# Minibinder variants against a bacterial GTP cyclohydrolase 1 type 2 homolog

A glutamate at the head of an acidic stretch of loop marks this site on the target, a bacterial GTP cyclohydrolase 1 type 2 homolog. All structures and binding effects here are model predictions, and experiments might show otherwise.

Target sequence: MNVSELLNIINALVPIEYAFEDDYVGITIGSKQSEVKGIVVGHELEKSLLKYCNDKNINTVISYHPPSFKKVLEDDDTETVIPEIITKEFMDNQINVITLHTAQDVCEGGNADTLVEIFNLKNTKTFAHTFGNFGAGRIGEIKGMSNDEFKKLVEYKLNTNSIRTNEYFDNLKEINKIAILPGSGTQFIDEILQEVDVFVTGDISHRYLLKADDANIGLLQVGHITTEIPGMKKFVENLNKALNQELEYLYKDFYE

Starting 64-residue minibinder: MRPLTDDDRPEVRELVEKYARYFFFFAALSDDGVFAQIAYDVAKELAERGYDRRQARRRLLFDF

Predicted starting complex, target first:
Amino acid sequence: MNVSELLNIINALVPIEYAFEDDYVGITIGSKQSEVKGIVVGHELEKSLLKYCNDKNINTVISYHPPSFKKVLEDDDTETVIPEIITKEFMDNQINVITLHTAQDVCEGGNADTLVEIFNLKNTKTFAHTFGNFGAGRIGEIKGMSNDEFKKLVEYKLNTNSIRTNEYFDNLKEINKIAILPGSGTQFIDEILQEVDVFVTGDISHRYLLKADDANIGLLQVGHITTEIPGMKKFVENLNKALNQELEYLYKDFYE
Amino acid sequence: MRPLTDDDRPEVRELVEKYARYFFFFAALSDDGVFAQIAYDVAKELAERGYDRRQARRRLLFDF
């Protein structure tokens, strides 16, 4: 099959149109007409994934994170977009890349829905919308528990002990309603004001810890990809069924 | 907002050529359809011209 045919199979599982309008999804490296000679799923482009592709004669990656590019301002004030070093290495090895990113976060049964299942959230609604009722974030109810119980629940459910909290979280006595957003979600905090006790997401800056304290929202930071891995594992299971294959899923989580 | 249709192919090709100049790998994209980074920029400009942005991006990624 070619890359275009693989993209159509992927789109049936993870509709690419669900991504944020400003996201880079679909064929991010390579060509629609390229022959697929081997497939691997990678969370993002990095050195060990490239080595795996070369060792296994794999020429096609399905990535969660988009390849990294950078803008360079030329002497005449024009901007040129060039690949970062790792991205260029994949291009030089003629590896095709199909990127899921926020389409996988948002889709039915995707990363956000997987977190709803993991935490057994009730009476859920979406936030961080792409269109209609689709969005990257979820708000929902849990059975009431203390902040210490909730920390232990998150550590158990996400298989991590790399947790960081703000002062408001540390003083919460009971948690009944939470917001969850896979990856880095602090830019969406204004959408959940006065709606939740706690917001669970990754990459929380010092400024957002203070902002959440001011807004009376508990923050619980986990590793960025820690929230994305469970849904990606479900995607790989579904893709393996659709292709009748046993594809590997490779990732590096520095918070495991 | 209006849908992007096959009658719009000349306008789409013009925009693809405009935005592809800014990408290091433009020569590798000829005849392969619309690359995701270019599709983002082209869809954004099509929206400024009155097209449905999300529908246009879908058409660019799959049909053009």

Each trial mutates the baseline, the best binder up to that point.

## Trial 1: p.Phe25Glu and p.Arg54Lys

Binder loop residue Phe25 rests on target Phe69 and Met91. Arg54, in helix 3, touches target Phe131 and hydrogen-bonds to the backbone of Glu17, Ala19 and Thr130. Judged against the baseline, the Glu25/Lys54 variant's predicted hold is looser, and it is dropped. No reliable pose emerges. Lysine may fail to reproduce arginine's spread of hydrogen bonds, but neither mutation is isolated.

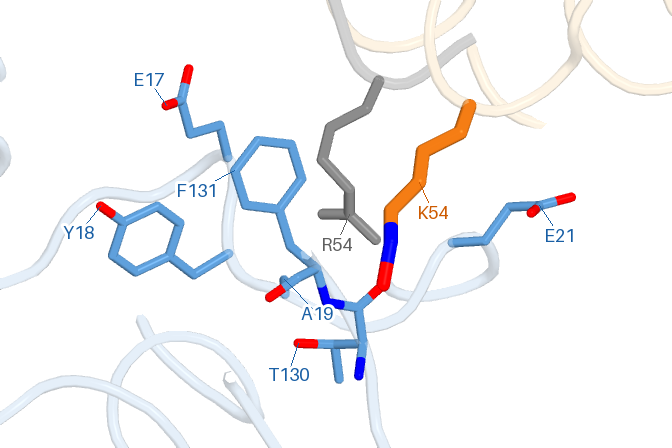
Binder p.Arg54Lys, old side chain gray and new orange, with target Glu17, Ala19, Thr130 and Phe131 in blue. In every panel, a dashed line is a polar contact in that particular model; the text follows the consensus of the predictions, so the two can differ.

## Trial 2: p.Tyr22Asn and p.Leu61Ala

Binder Tyr22 (helix 1) and Leu61 (helix 3) hydrogen-bond through their backbones to target Val81 and Lys32, respectively. Modeling suggests that asparagine and alanine here loosen binding, so the baseline stands. The variant's placement is uncertain, and backbone bonds alone do not explain the decline.

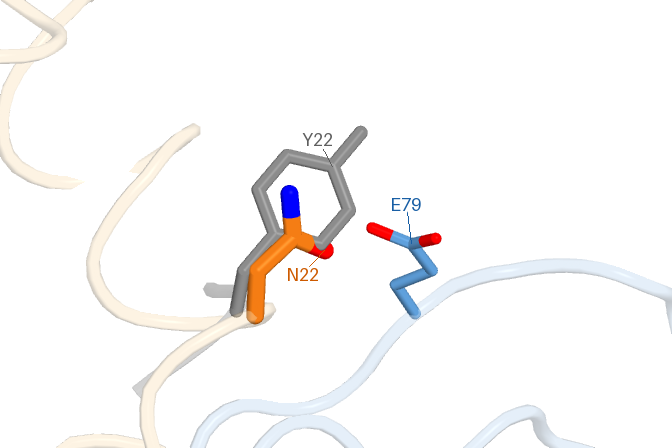
Binder p.Tyr22Asn beside target Glu79.

## Trial 3: p.Ala36Phe and p.Gln37Leu

In binder helix 2, Ala36 shares a backbone hydrogen bond with target Ile27 and touches Thr28, while Gln37 lies against target Tyr24 and Phe69. If the binder acquires both mutations, the complex is expected to be less stable, and neither is kept. The pose is unresolved; phenylalanine may be too large where the backbones meet.

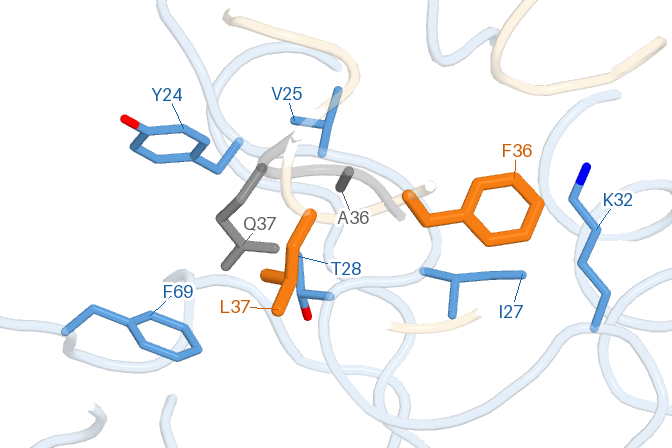
Binder p.Ala36Phe and p.Gln37Leu, overlaid on the earlier pose, with target Tyr24, Ile27, Thr28 and Phe69.

## Trial 4: p.Ala36Ile

Binder Ala36, beside target Ile27 and Thr28, now changes alone. All told, the isoleucine variant is predicted to bind more weakly and is set aside. Although no dependable pose results, the outcome suggests little room for a branched side chain.

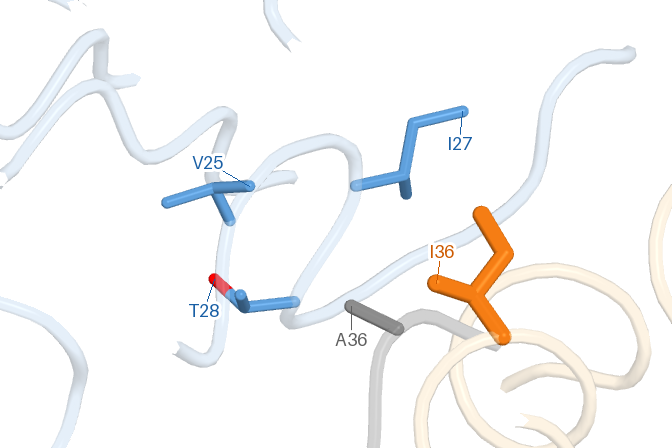
Binder p.Ala36Ile with target Val25, Ile27 and Thr28.

## Trial 5: p.Ala36Val and p.Gln37Glu

Valine replaces the same alanine, and glutamate replaces binder Gln37 against target Tyr24 and Phe69. This binder is a weaker predicted hit than the baseline, which stays. It cannot be placed reliably. Crowding at position 36 is again plausible, as is a cost for putting charge beside aromatic rings.

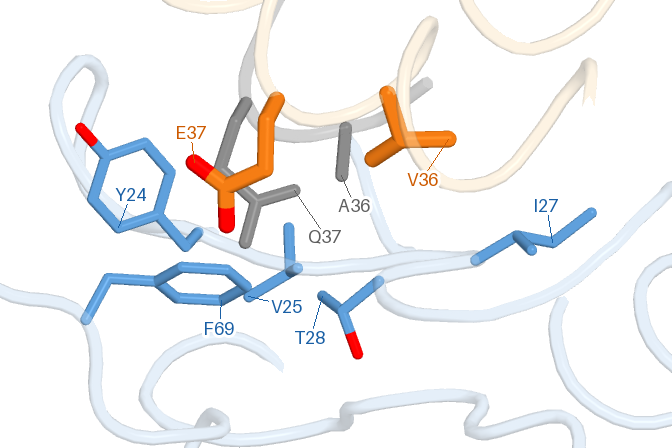
Binder p.Ala36Val and p.Gln37Glu with target Tyr24, Ile27, Thr28 and Phe69.

## Trial 6: p.Arg57Val

Binder Arg57, in helix 3, lies along target Glu21 and hydrogen-bonds to the backbone of Ala19, Phe20, Glu21 and Asp23. Against the baseline, the valine variant's computed hold is looser, and it is discarded. Its pose is uncertain, but valine's side chain cannot donate hydrogen bonds, which probably leaves this target loop unanchored.

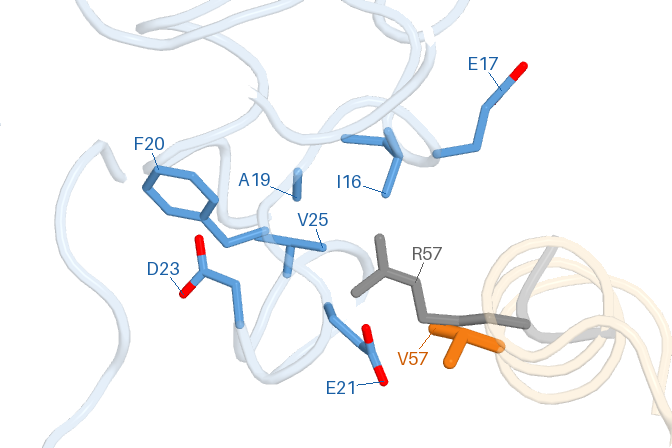
Binder p.Arg57Val with target Ala19, Phe20, Glu21 and Asp23.

## Trial 7: p.Leu29Phe and p.Arg57Met

Binder loop residue Leu29 has no consistent partner, whereas Arg57 grips the target's acidic loop. Modeling suggests that phenylalanine and methionine at these positions loosen binding, and neither is retained. No clear pose forms. Methionine offers length without arginine's hydrogen-bond donors, a likely cost, although Phe29 may also contribute.

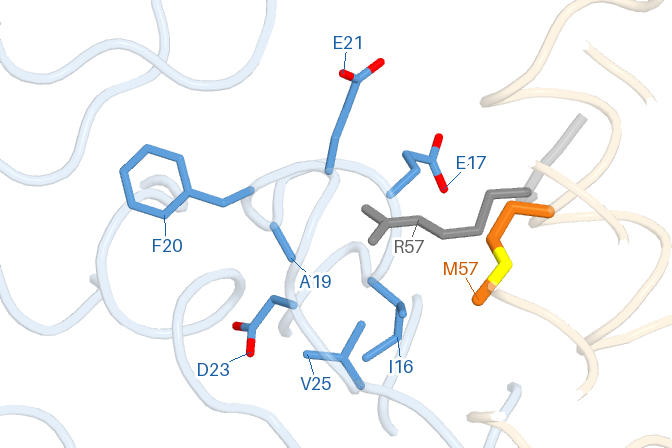
Binder p.Arg57Met with target Ala19, Phe20, Glu21 and Asp23.

## Trial 8: p.Tyr40Val

Binder Tyr40, in helix 2, covers target Glu21, Asp22 and Tyr24. With valine there, the complex is expected to be more stable, and the variant becomes the baseline.

Val40 keeps target Asp22 and Tyr24. Binder Arg53 gains a salt bridge to target Asp22, and binder Phe26 and Ala36 reach target Met91 and Val25, respectively. Binder Phe25 leaves target Phe69, and binder Leu61 loses its bond to target Lys32. The smaller side chain may let the interface settle into a better fit.

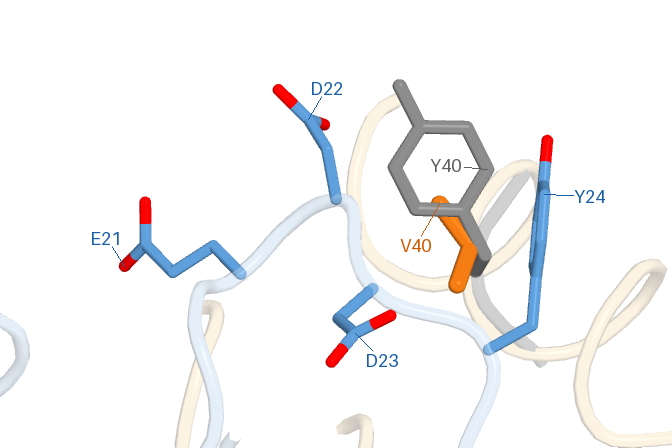
Binder p.Tyr40Val with target Glu21, Asp22 and Tyr24.

## Trial 9: p.Phe25Glu and p.Phe62Leu

Binder Phe25 now only grazes target Lys88, while Phe62, in helix 3, meets target Leu7 and Asn11. Overall, the Glu25/Leu62 variant is predicted to bind more strongly, and both mutations carry forward.

Glu25 forms a salt bridge with target Lys88. Leu62 keeps its predecessor's partners and, like binder Leu61, gains target Ile16. Either charge pairing or a better aliphatic fit could be responsible. Glu25 also appeared in trial 1, with a different companion and baseline, so a paired result is no verdict on one mutation.

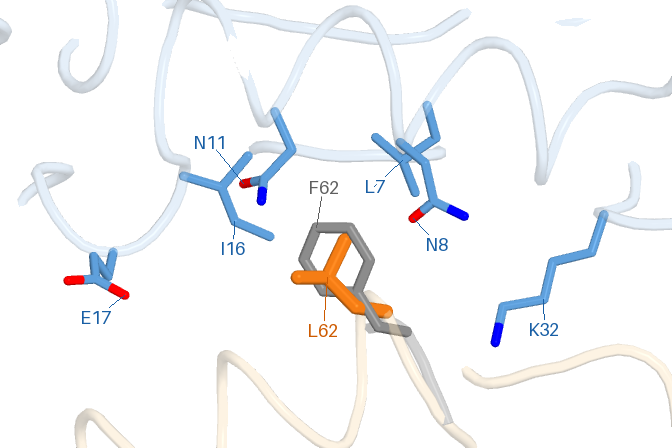
Binder p.Phe62Leu with target Leu7, Asn11 and Ile16.

## Trial 10: p.Asp63Glu

Binder Asp63, in helix 3, brushes target Lys32. The binder with glutamate is a weaker predicted hit than the baseline, so aspartate stays. Glu63 finds no lasting partner, and binder Asp32 loses target Gln33. These small changes do not clearly explain the result.

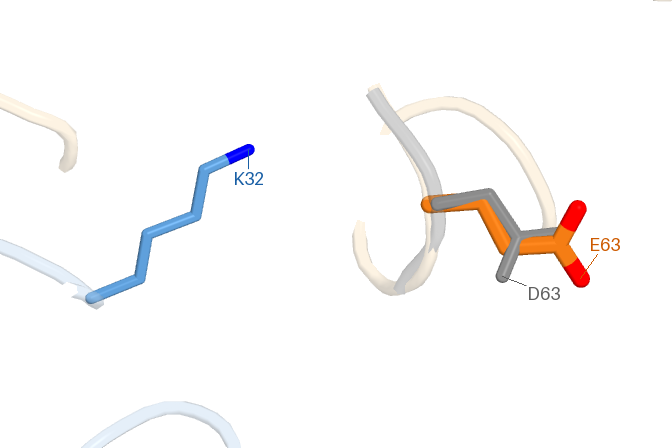
Binder p.Asp63Glu with target Lys32.

## Trial 11: p.Phe24Val and p.Arg54Val

Binder loop residue Phe24 pairs backbones with target Val81 and touches Ile82. Binder Arg54 meets target Phe131 and bonds to the backbone of Glu17 and Thr130. Judged against the baseline, the double valine variant's modeled hold is looser, and it is dropped.

The valines keep the nonpolar contacts but lose those hydrogen bonds, a probable cause that cannot be assigned to either alone. Binder Ala36 also loses target Val25.

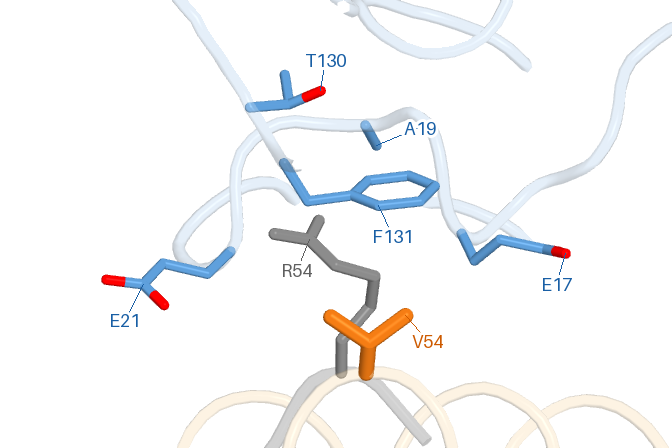
Binder p.Arg54Val with target Glu17, Thr130 and Phe131.

## Trial 12: p.Phe35Thr and p.Leu61Ile

Binder loop residue Phe35 sits against target Gly30, and binder Leu61 against target Ile16. The modeled complex suggests that threonine and isoleucine here tighten binding, and both join the baseline.

Thr35 only skims target Ile27 and Gly30, while Ile61 spans target Ile16 and Val25. Binder Arg57 adds a hydrogen bond to the target Ile16 backbone. Isoleucine's branching may suit this hydrophobic patch, though removing the ring at position 35 could also help.

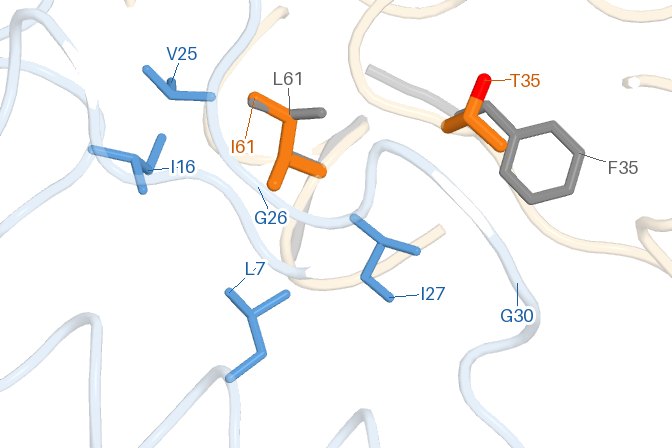
Binder p.Leu61Ile and p.Phe35Thr with target Ile16, Val25, Ile27 and Gly30.

## Trial 13: p.Tyr22Arg and p.Glu25Asp

Binder Tyr22 pairs backbones with target Val81, and binder Glu25 bridges to target Lys88 near the like-charged Asp92. Assuming the binder acquires both mutations, the complex is predicted to be more stable, and both are kept.

Arg22 preserves the backbone bond and adds a salt bridge to target Glu79. Asp25 retains both charged neighbors, and binder Ser30 gains a bond to the target Gly30 backbone. The added charge pair is a plausible cause, though not tested alone.

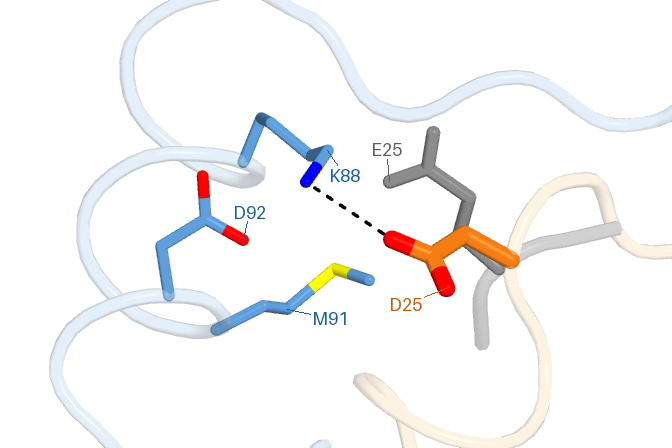
Binder p.Glu25Asp with target Lys88, Met91 and Asp92.

## Trial 14: p.Arg22Glu and p.Arg57Tyr

Binder Arg22 pairs with target Glu79, while binder Arg57 bonds to the target backbone between Ile16 and Asp23. All told, the Glu22/Tyr57 variant is computed to bind more weakly, leaving the baseline unchanged.

Glu22 keeps its backbone bond but loses the salt bridge, and binder Asp25 loses its bridge to target Lys88. Tyr57 contacts target Ile16 and Val25 and bonds to the latter's backbone, probably a poor substitute for arginine's network. The charge reversal may add to the cost.

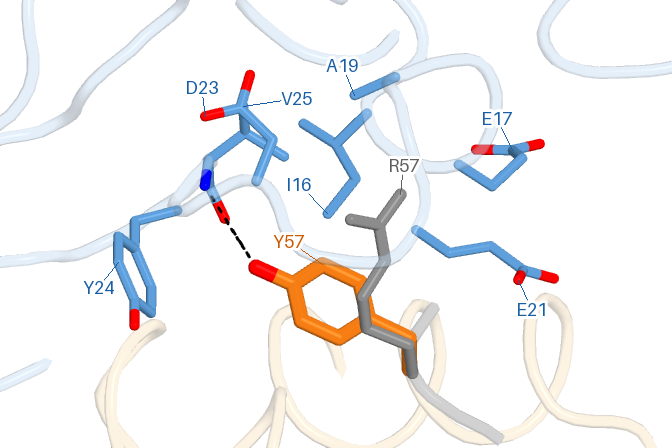
Binder p.Arg57Tyr with target Ile16, Glu21 and Val25.

## Trial 15: p.Thr35Ile and p.Arg57Met

Binder Thr35 lightly contacts target Ile27, Thr28 and Gly30, and binder Arg57 holds the target's acidic loop. The Ile35/Met57 binder is a far weaker predicted hit than the baseline and is discarded.

Ile35 settles on target Ile27, but Met57 scarcely reaches target Asp23. Binder Leu29, Ser30 and Arg58 also lose contacts. Loss of the Arg57 hydrogen bonds is the likeliest reason, consistent with every replacement tried there, although Ile35 may share the cost.

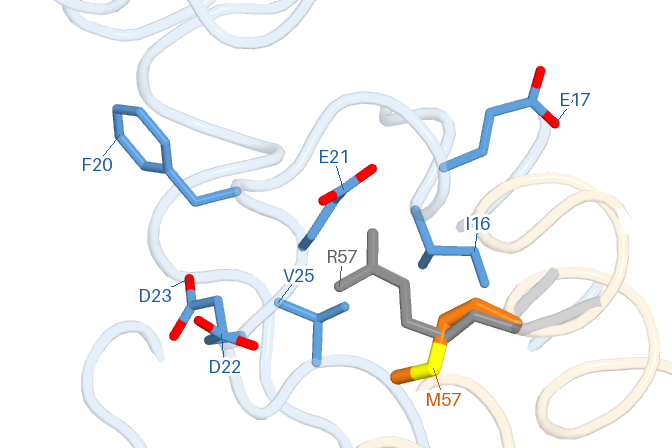
Binder p.Arg57Met with target Ile16, Phe20, Glu21 and Asp23.

## The resulting design

The best design, from trial 13, carries p.Tyr22Arg, p.Phe25Asp, p.Phe35Thr, p.Tyr40Val, p.Leu61Ile and p.Phe62Leu. Its predicted binding is far better than the starting design's, and its interface is modeled with confidence.

Final sequence: MRPLTDDDRPEVRELVEKYARRFFDFAALSDDGVTAQIAVDVAKELAERGYDRRQARRRLILDF

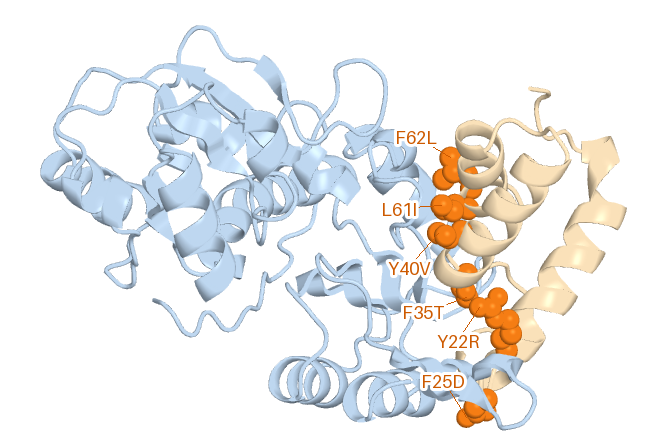
The final complex, target pale blue and binder pale orange, with side chains that differ from the start as orange spheres.

The predictions favor arginine at binder position 57, and probably 54, to donate hydrogen bonds to the target backbone in and around the Glu21 loop. They favor compact helix 2 residues: alanine at 36, where the backbones meet, and valine over tyrosine at 40.

On the evidence of paired mutations, they also favor aliphatic residues at 61 and 62 against target Ile16, threonine at 35, arginine at 22 facing target Glu79, an acid at 25 facing target Lys88, and keeping binder Phe24 and Gln37. They disfavor enlarging position 36, lengthening binder Asp63, and trading hydrogen bonds to the target backbone for nonpolar contact.